Tuning a nanobody against a DUF3800 domain-containing protein

The target is a DUF3800 domain-containing protein from Pseudomonadota: MHIAIDDTYGPEMGAGSSFVTSNRRTHVAVVFLDEEVQNIRKQTAECLAEIDKETGVKAKEFHFVDIYNRKPPWDKIKDQVNLRIFEFFASIYRRYQWPIFIQTIDDRTLGDHDIGGLVGKIEGLDLSDRADLSLLLLLLKLKNKFKEALVPITLFLDEGREKPGTAFGLEIFHDWPVSFNGCYSSSAAEPLLQIADFIAFCINRSTHLALKRSRSDVDAWFLNLVGEMRINCDDLKLHKLPRNFSIDDFDGLHMQDRAIKGL

The starting nanobody, numbered sequentially rather than by an antibody scheme, is: QLQLVESGGGLVQAGGSMRLSCAASGTIRFYVMGWHRQAPGKQRELVAKIFLISTSYDDSVKGRFTISRDNTKNTVYLQMNSLKVEDTAVYYCAAEGLFDPDKTYWGQGTQVTVSS

Here is the predicted structure of the unmutated complex.
């Protein structure tokens, strides 16, 4: 299997929710079938080439926060065209339904699992850092999920902690029963990381918009787009929001989930 | 330049069915494909559109009309069921550039006439 991992974070943007606390760090993993990888890479690259052909916008990769906010070079396209890029990738996701795994670290997660006092490093990940702990716990979740599958893993992390081509995951997956190959990569060089960026943006932005007191027409359109994707992730509480969804409804879903888990 | 050729129009009784076809001269993958119609003295209106597997319909045709596509044949279809007299129009195939909506290619149109 191929796995692409990207991160999001929300610095303190308190929304009045008891469950969306400060200093949240989230990692998102997208799991691809090996036989699909070359076609997905091809489709992503061809979409970028078509945008250049039709609009003259030259970009090295899809970066969805820049597309959404019309940051250069995306400031040069017509307003509705940046949203059509989201429709393109949402339609691809609806077809493939790639399994999605998430791991968030915030004040609630640290308290509920008694992990806030961890120290030391594993694979160069600092256990006292929420972003690093988020990544570590996501990798352990993936390892546990697929331990019975007996399949080779190829794993990509976006560059930043290390330069592209630097090996990663050899400590964590040292006992993997078949081949494991993990590395840092440039998202410009690996389209699977651009799809992980898309999914991470969709999840993060939808959480923000769900807690927003007043929503624009674009906000409502985006929530509907993500809802129609039916993101294949067991950790998501609601796939599609009702129009009158509130902070109290968000907190109610989390209270129900905690009761089911015996928390 | 993408060329579009419609076929399958004609005369049909109310309550009947008809399928329109639109053959494209090239790949349709990066186009929002659609059917529009123009009744006499009226403006051209969107009937249905398709992008990848996503479809949308005008409210007046929901549940009666189905848009579909065959990428291997570069062809788009409009299946029209439970036809009404008010469906009488010239039907046009359209290919809108996904990333340049001002770049739209049109077919010549095909007449659909629904008789009572």
């Amino acid at each position: 299997m191929h796995i692409a991992i990207d991160d999001t974070y929300g610095p303190e943007m308190g929304a009045g929710s008891s469950f969306v606390t400060s200093n949240r760090r989230t990692h998102v993993a997208v799991v691809f079938l090996d036989e699909e990888v070359q076609n997905i890479r091809k489709q992503t690259a061809e979409c970028l080439a078509e945008i250049d052909k039709e609009t003259g916008v030259k970009a090295k990769e899809f970066h969805f926060v820049d597309i959404y906010n019309r940051k250069p070079p995306w400031d040069k396209i017509k307003d509705q065209v940046n949203l059509r890029i989201f429709e393109f990738f949402a339609s691809i996701y609806r077809r493939y339904q790639w399994p999605i795994f998430i791991q968030t670290i915030d004040d609630r997660t640290l308290g509920d699992h008694d992990i806030g006092g961890l120290v030391g490093k594993i694979e160069g990940l600092d256990l006292s850092d929420r972003a690093d702990l988020s990544l570590l716990l996501l990798l352990l979740k993936l390892k546990n999920k697929f331990k019975e599958a007996l399949v080779p893993i190829t794993l990509f992390l976006d560059e930043g902690r290390e330069k592209p081509g630097t090996a990663f995951g050899l400590e964590i997956f040292h006992d993997w029963p078949v081949s494991f190959n993990g590395c840092y990569s440039s998202s410009a060089a690996e389209p699977l990381l651009q799809i992980a960026d898309f999914i991470a943006f969709c999840i993060n932005r939808s959480t923000h918009l769900a807690l927003k007191r007043s929503r624009s027409d674009v906000d409502a359109w985006f929530l509907n787009l993500v809802g129609e994707m039916r993101i294949n992730c067991d950790d998501l509480k609601l796939h599609k929001l009702p129009r009158n969804f509130s902070i109290d409804d968000f907190d109610g879903l989390h209270m129900q989930d905690r009761a089911i888990k015996g928390l | 330049q993408l060329q579009l050729v419609e076929s399958g129009g004609g005369l049909v009784q109310a309550g009947g069915s008809m399928r329109l076809s639109c053959a494209a001269s090239g790949t349709i993958r990066f186009y929002v494909m659609g059917w529009h119609r123009q009744a006499p003295g009226k403006q051209r209106e969107l009937v249905a559109k398709i992008f990848l597997i996503s479809t949308s319909y005008d409210d007046s045709v929901k549940g009666r009309f189905t848009i579909s596509r065959d990428n291997t044949k570069n062809t788009v279809y409009l299946q029209m069921n439970s036809l009404k007299v008010e469906d009488t129009a010239v039907y046009y195939c359209a290919a809108e550039g996904l990333f340049d909506p001002d770049k739209t290619y049109w077919g010549q149109g095909t007449q659909v006439t629904v008789s009572s």

No experiment stands behind the structures or binding outcomes described here; all are computed predictions.

How does the G97Y and L98D mutant stack up against the starting design on binding?

Prediction: Far behind it. In the starting CDR3 loop, Gly97 and Leu98 make backbone hydrogen bonds to target Arg84, and Leu98 rests against target Arg84 and Phe88. The mutant cannot be placed reliably, so its contacts are unknown. A charged aspartate probably suits the aromatic Phe88 poorly, and tyrosine may crowd the loop where glycine fits. The starting design remains the running best.

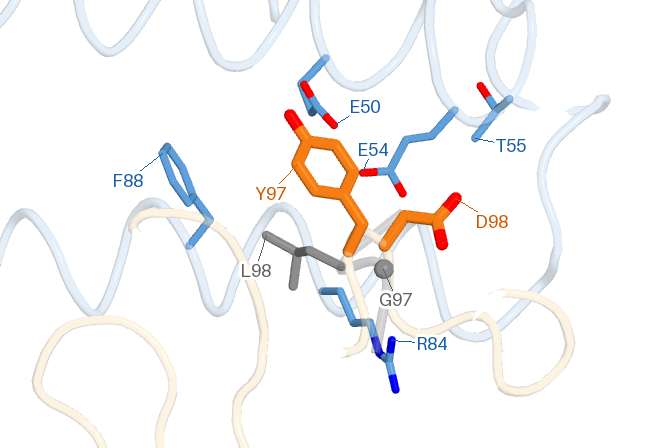
G97Y and L98D are overlaid on the earlier pose near target Glu54, Arg84 and Phe88, with old side chains gray, new ones orange and target residues blue. Dashes in these pictures mark polar contacts in a single prediction; the discussion ignores those that don't recur across predictions.

Do S54L and F99Y together help or harm binding?

Prediction: They harm it. Binder Ser54 only grazes target Ser91 and Arg94, but binder Phe99 nestles among target Cys47, Glu50, Ile51, Glu54, Val81 and Ile85. No dependable pose emerges for the mutant. Tyrosine's hydroxyl may be hard to accommodate in that largely hydrophobic site, though the bulkier Leu54 could also be responsible.

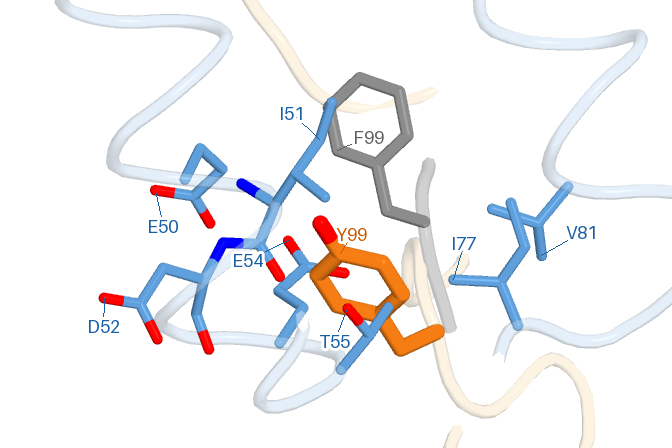
F99Y is overlaid on the earlier pose beside target Ile51, Glu54 and Val81.

Which direction does binding move with L52Y and D100N?

Prediction: Sharply upward. In CDR2, Leu52 lies against target Phe88 and Ser91, while its successor Tyr52 leans on Ser91. In CDR3, Asp100's salt bridge to target Lys78 gives way to Asn100 touching and hydrogen bonding to target Glu54. Binder Lys103 gains a salt bridge to that glutamate, and binder Phe99 reaches target Arg84. Removing a negative charge plausibly lets the loop settle beside Glu54, although neither replacement can be credited alone. Both carry forward in the new running best.

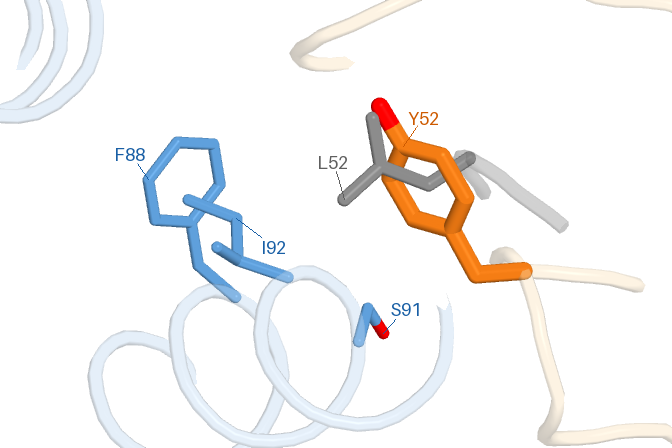
L52Y is shown with target Phe88, Ser91 and Ile92.

Suppose the budget covers only mutants that improve binding. Does E96D with F99Y qualify?

Prediction: It doesn't; binding falls steeply. In the running best, Glu96 forms a salt bridge with target Arg84, and Phe99 sits against target Ile51, Val81 and Ile85. The mutant's position is uncertain. Aspartate keeps the charge but may be too short for the bridge, while tyrosine again brings a polar group to nonpolar neighbours.

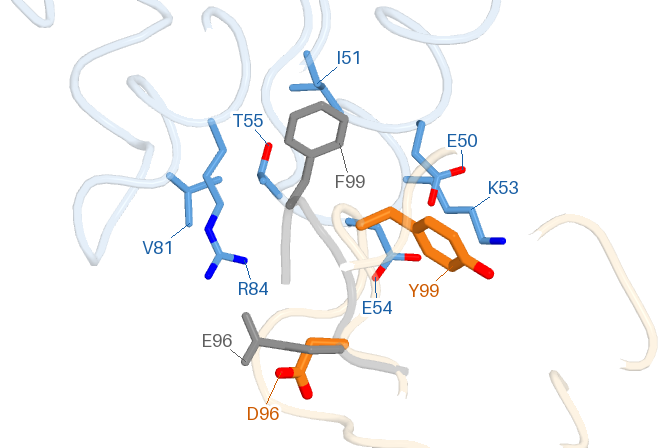
E96D and F99Y are overlaid on the earlier pose near target Ile51, Val81 and Arg84.

How does the F30N and P101E mutant compare with the running best?

Prediction: It is far behind. Phe30 in CDR1 spreads across target Glu46, Cys47, Glu50 and Phe88, and Pro101 in CDR3 touches target Val81. With no trustworthy mutant pose, only chemistry offers a guide: asparagine lacks the ring's broad surface, and glutamate removes proline's rigidity while placing a charge near a valine.

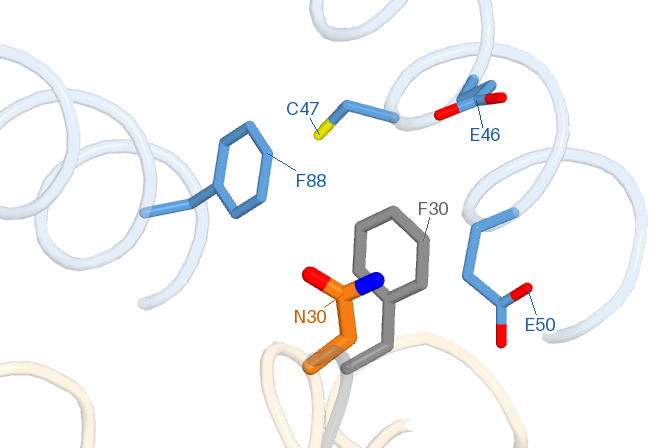
F30N is overlaid on the earlier pose among target Glu46, Cys47, Glu50 and Phe88.

Put plainly, do I53N and L98Y help or harm binding?

Prediction: They harm it badly. Beforehand, binder Ile53 contacts target Arg94 and Glu228, and binder Leu98 fits against target Arg84 and Phe88. Afterwards, the modelled complex is too uncertain to read. Asparagine offers less nonpolar surface than isoleucine, and tyrosine may be too large for leucine's space.

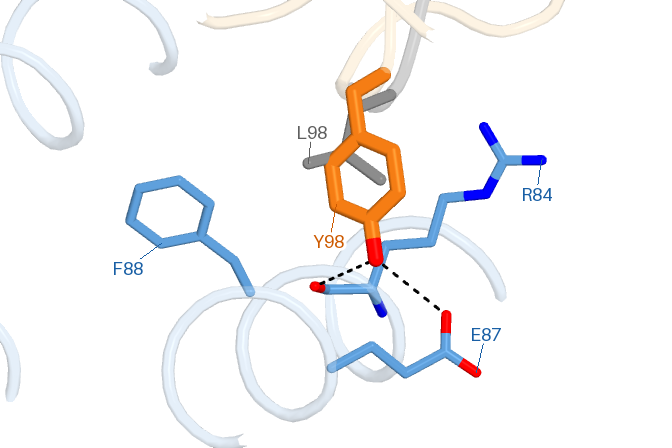
L98Y is shown with target Arg84, Glu87 and Phe88.

Which way does binding go with F99Q and P101L?

Prediction: Steeply downward. Binder Phe99 and Pro101 both touch target Val81, with the ring also meeting target Ile51 and Ile85. The mutant finds no convincing placement. Polar glutamine is probably a poor partner for those residues, and leucine, although hydrophobic, cannot restrain the backbone as proline does.

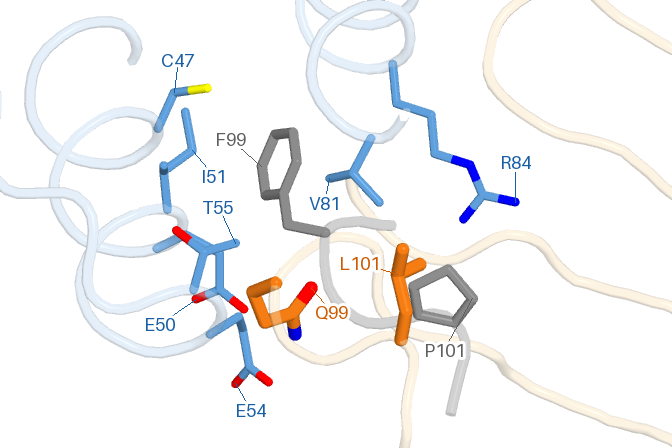
F99Q and P101L are overlaid on the earlier pose near target Cys47, Ile51, Val81 and Arg84.

If only improved binding earns a place, does F51L with S54T qualify?

Prediction: It qualifies; binding rises greatly. Binder Leu51 keeps Phe51's contacts with target Glu87 and Phe88 and adds a backbone hydrogen bond to target Ser91. Where binder Ser54 has no lasting contact, Thr54 hydrogen bonds to Ser91 through both backbone and side chain. The backbone of binder Ile53 also bonds to Ser91, and binder Tyr52 now reaches target Ile92 and Arg95, while binder Phe99 loses touch with target Arg84.

A smaller residue at 51 and a branched one at 54 may together seat CDR2 closer to the target helix, but their shares cannot be separated. This mutant becomes the running best, retaining L52Y and D100N.

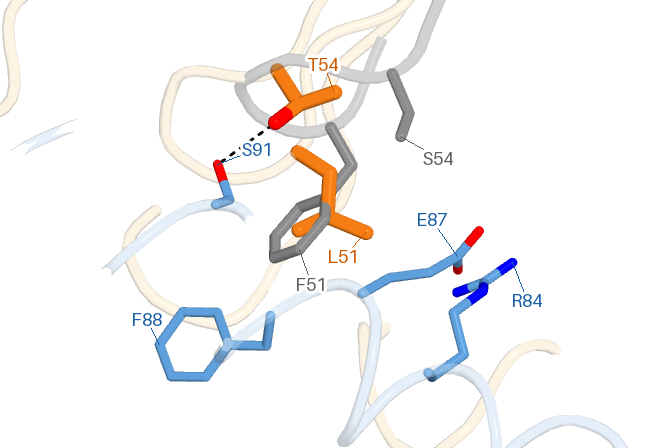
F51L and S54T are shown with target Arg84, Glu87, Phe88 and Ser91.

Where does the I53N and F99L mutant stand against the running best on binding?

Prediction: Far behind it. Binder Asn53 preserves Ile53's backbone bond to target Ser91 and its contact with Arg95, but lets go of Arg94. Binder Leu99 still meets target Ile51, Val81 and Ile85 and adds Ile77, yet misses Cys47 and Glu50. Binder Asn100 also parts from target Glu54, and binder Asp102 loses its salt bridge to target Lys78. Hydrophobicity at 99 may not be enough to hold the rest of CDR3 in place.

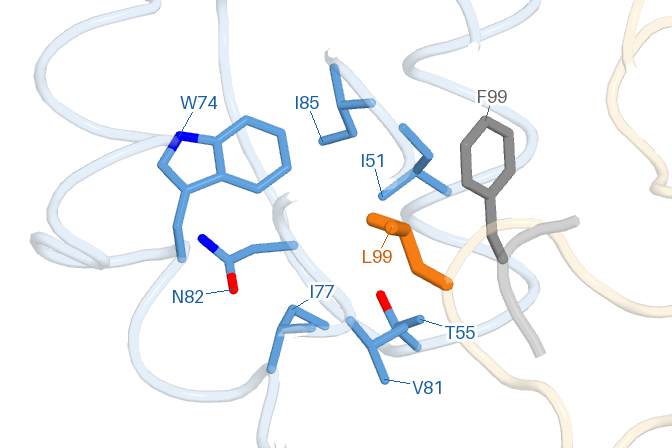
F99L is shown among target Ile51, Ile77, Val81 and Ile85.

Is binding helped or harmed by Y52I with F99M?

Prediction: Harmed, and greatly. Binder Ile52 keeps target Phe88 but trades Tyr52's contacts with Ser91, Ile92 and Arg95 for Glu87. Binder Leu51 and Ile53 lose their backbone bonds to Ser91, and binder Lys49 ends up near the like charge of target Arg84. Binder Met99, much like leucine, gains target Ile77 while leaving Cys47 and Glu50. The pattern suggests that CDR2 slips along the helix, though either replacement could contribute.

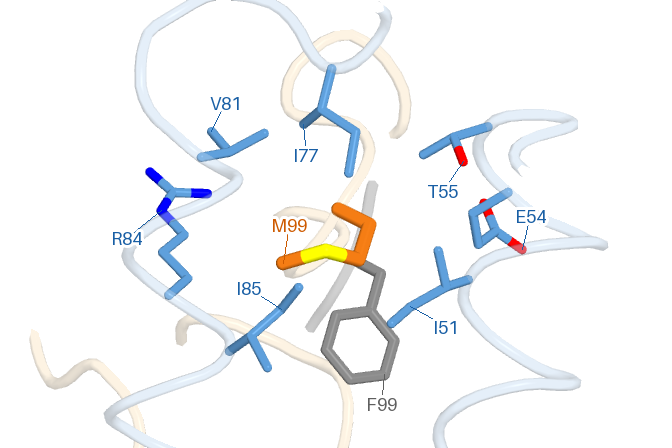
F99M is shown among target Ile51, Ile77, Val81 and Ile85.

In which direction do L98K and F99P move binding?

Prediction: Far downward. Binder Leu98 and Phe99 together cover a target surface running from Phe88 to Ile51 and Val81, and no credible pose is found without them. Lysine would put a positive charge near target Arg84, while proline removes the aromatic ring and may distort the loop.

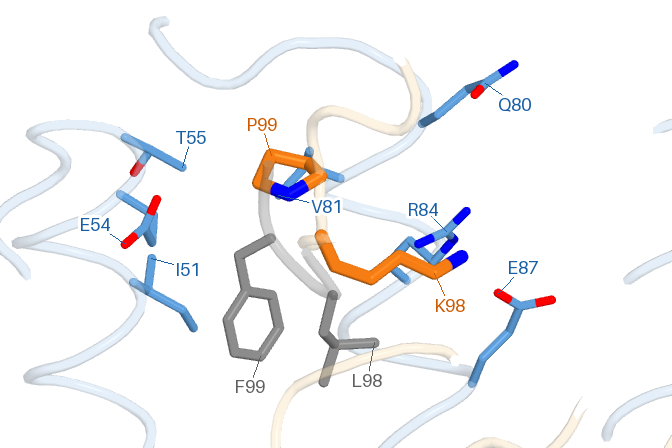
L98K and F99P are overlaid on the earlier pose near target Ile51, Val81 and Arg84.

With funds only for better binders, does F30Y with L51H make the cut?

Prediction: It doesn't; binding drops sharply. Binder Phe30 and Leu51 both rest on target Phe88, with Leu51 also meeting target Glu87 and Ser91. The mutant's contacts cannot be assigned with confidence. Both replacements add polarity around Phe88, which may prefer nonpolar neighbours.

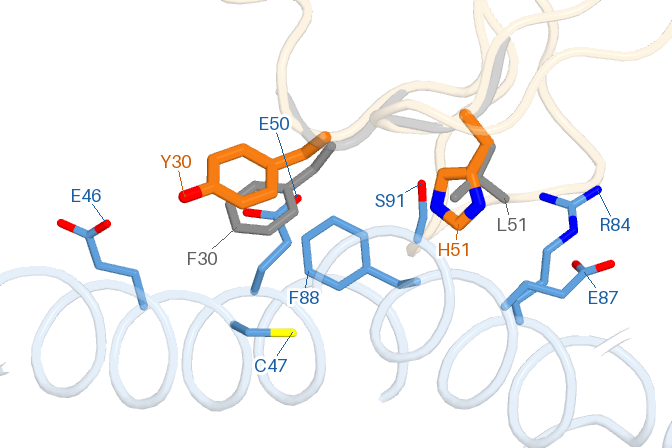
F30Y and L51H are overlaid on the earlier pose near target Glu46, Glu87, Phe88 and Ser91.

How does the E96Q and L98D mutant measure up to the running best?

Prediction: It falls far short. Binder Glu96 pairs with the charge of target Arg84, while binder Leu98 lies against that arginine and target Phe88. The mutant has no well-defined pose. Glutamine cannot form a salt bridge, and an acid at 98 seems to be no substitute, perhaps because it sacrifices leucine's nonpolar surface.

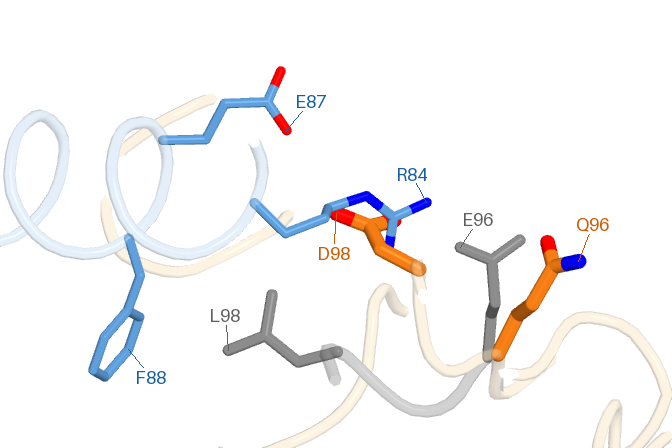
E96Q and L98D are overlaid on the earlier pose beside target Arg84, Glu87 and Phe88.

Do Y52F and G97K help binding or harm it?

Prediction: They harm it severely. Binder Gly97 only brushes target Arg84, whereas Lys97 gains a salt bridge to target Glu54. However, binder Phe52 exchanges Tyr52's contacts with target Ile92 and Arg95 for Glu87, and binder Leu51 and Ile53 lose their backbone bonds to target Ser91. CDR2 appears to shift much as it does in the mutant carrying Y52I, and the new salt bridge apparently cannot compensate.

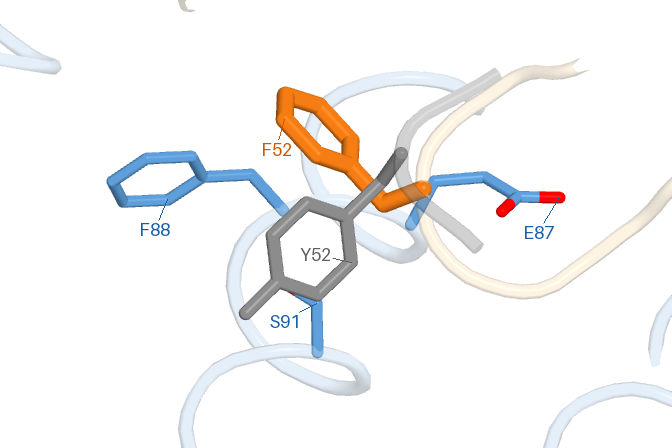
Y52F is shown near target Glu87, Phe88 and Ser91, with the old binder overlaid on the new pose.

Where does binding head with F30Y and F99M?

Prediction: Downward. Binder Tyr30 keeps Phe30's contacts and adds hydrogen bonds to target Glu46 and the backbone of Gln43. Binder Met99 retains only Ile51 among Phe99's target partners, turning to Trp74, Ile77 and Asn82 and making a backbone bond to Glu54. Binder Arg29 loses its salt bridge to target Glu46, and binder Asn100 and Lys103 lose their bonds to target Glu54. These losses seem to outweigh the new hydrogen bonds, and the running best stands.

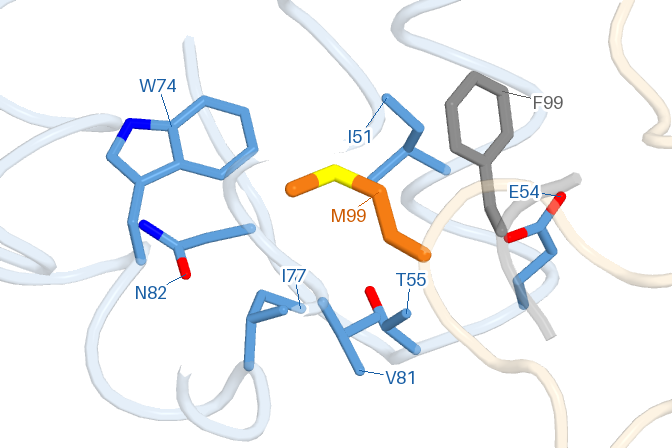
F99M is shown among target Ile51, Glu54, Trp74, Ile77 and Asn82.

The best design overall carries F51L, L52Y, S54T and D100N. It has a confidently modelled interface and is predicted to bind far better than the start.

Its sequence is: QLQLVESGGGLVQAGGSMRLSCAASGTIRFYVMGWHRQAPGKQRELVAKILYITTSYDDSVKGRFTISRDNTKNTVYLQMNSLKVEDTAVYYCAAEGLFNPDKTYWGQGTQVTVSS

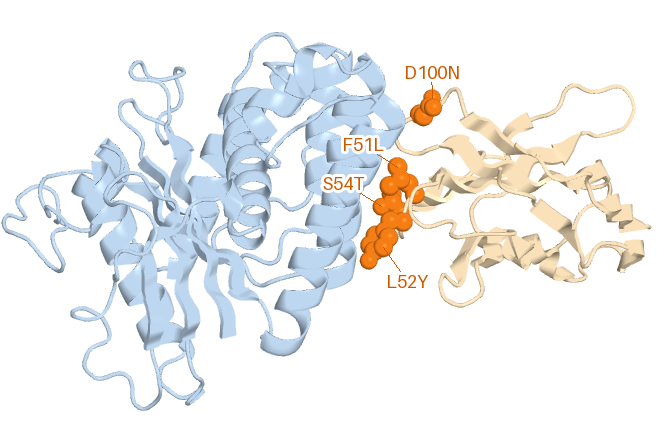
The whole final complex shows the target in pale blue and the binder in pale orange, with F51L, L52Y, S54T and D100N as orange spheres.

The predictions favor a binder that presses nonpolar side chains against this target's helices: Phe30 against target Cys47 and Phe88, Leu98 against target Arg84 and Phe88, Phe99 among target Ile51, Val81 and Ile85, and Pro101 beside Val81. In CDR2, they favor compact Leu51, a tyrosine at 52 reaching target Ile92 and Arg95, nonpolar Ile53 and hydroxyl-bearing Thr54, with hydrogen bonds converging on target Ser91. Around these, they favor complementary polar partners: binder Arg29, Glu96 and Asp102 for target Glu46, Arg84 and Lys78 respectively, and binder Asn100 and Lys103 for target Glu54.

The predictions disfavor mutants with charge or extra bulk at binder position 98, added polarity at 30 or 53, a large residue at 97, or a shortened or neutralized acid at 96, along with every mutant tried that replaces Phe99. Because all replacements come in pairs, these single-position preferences remain inferences. Taken together, they favor preserving the hydrophobic fit and the bonds to target Ser91 and Glu54 over adding new contacts at their expense.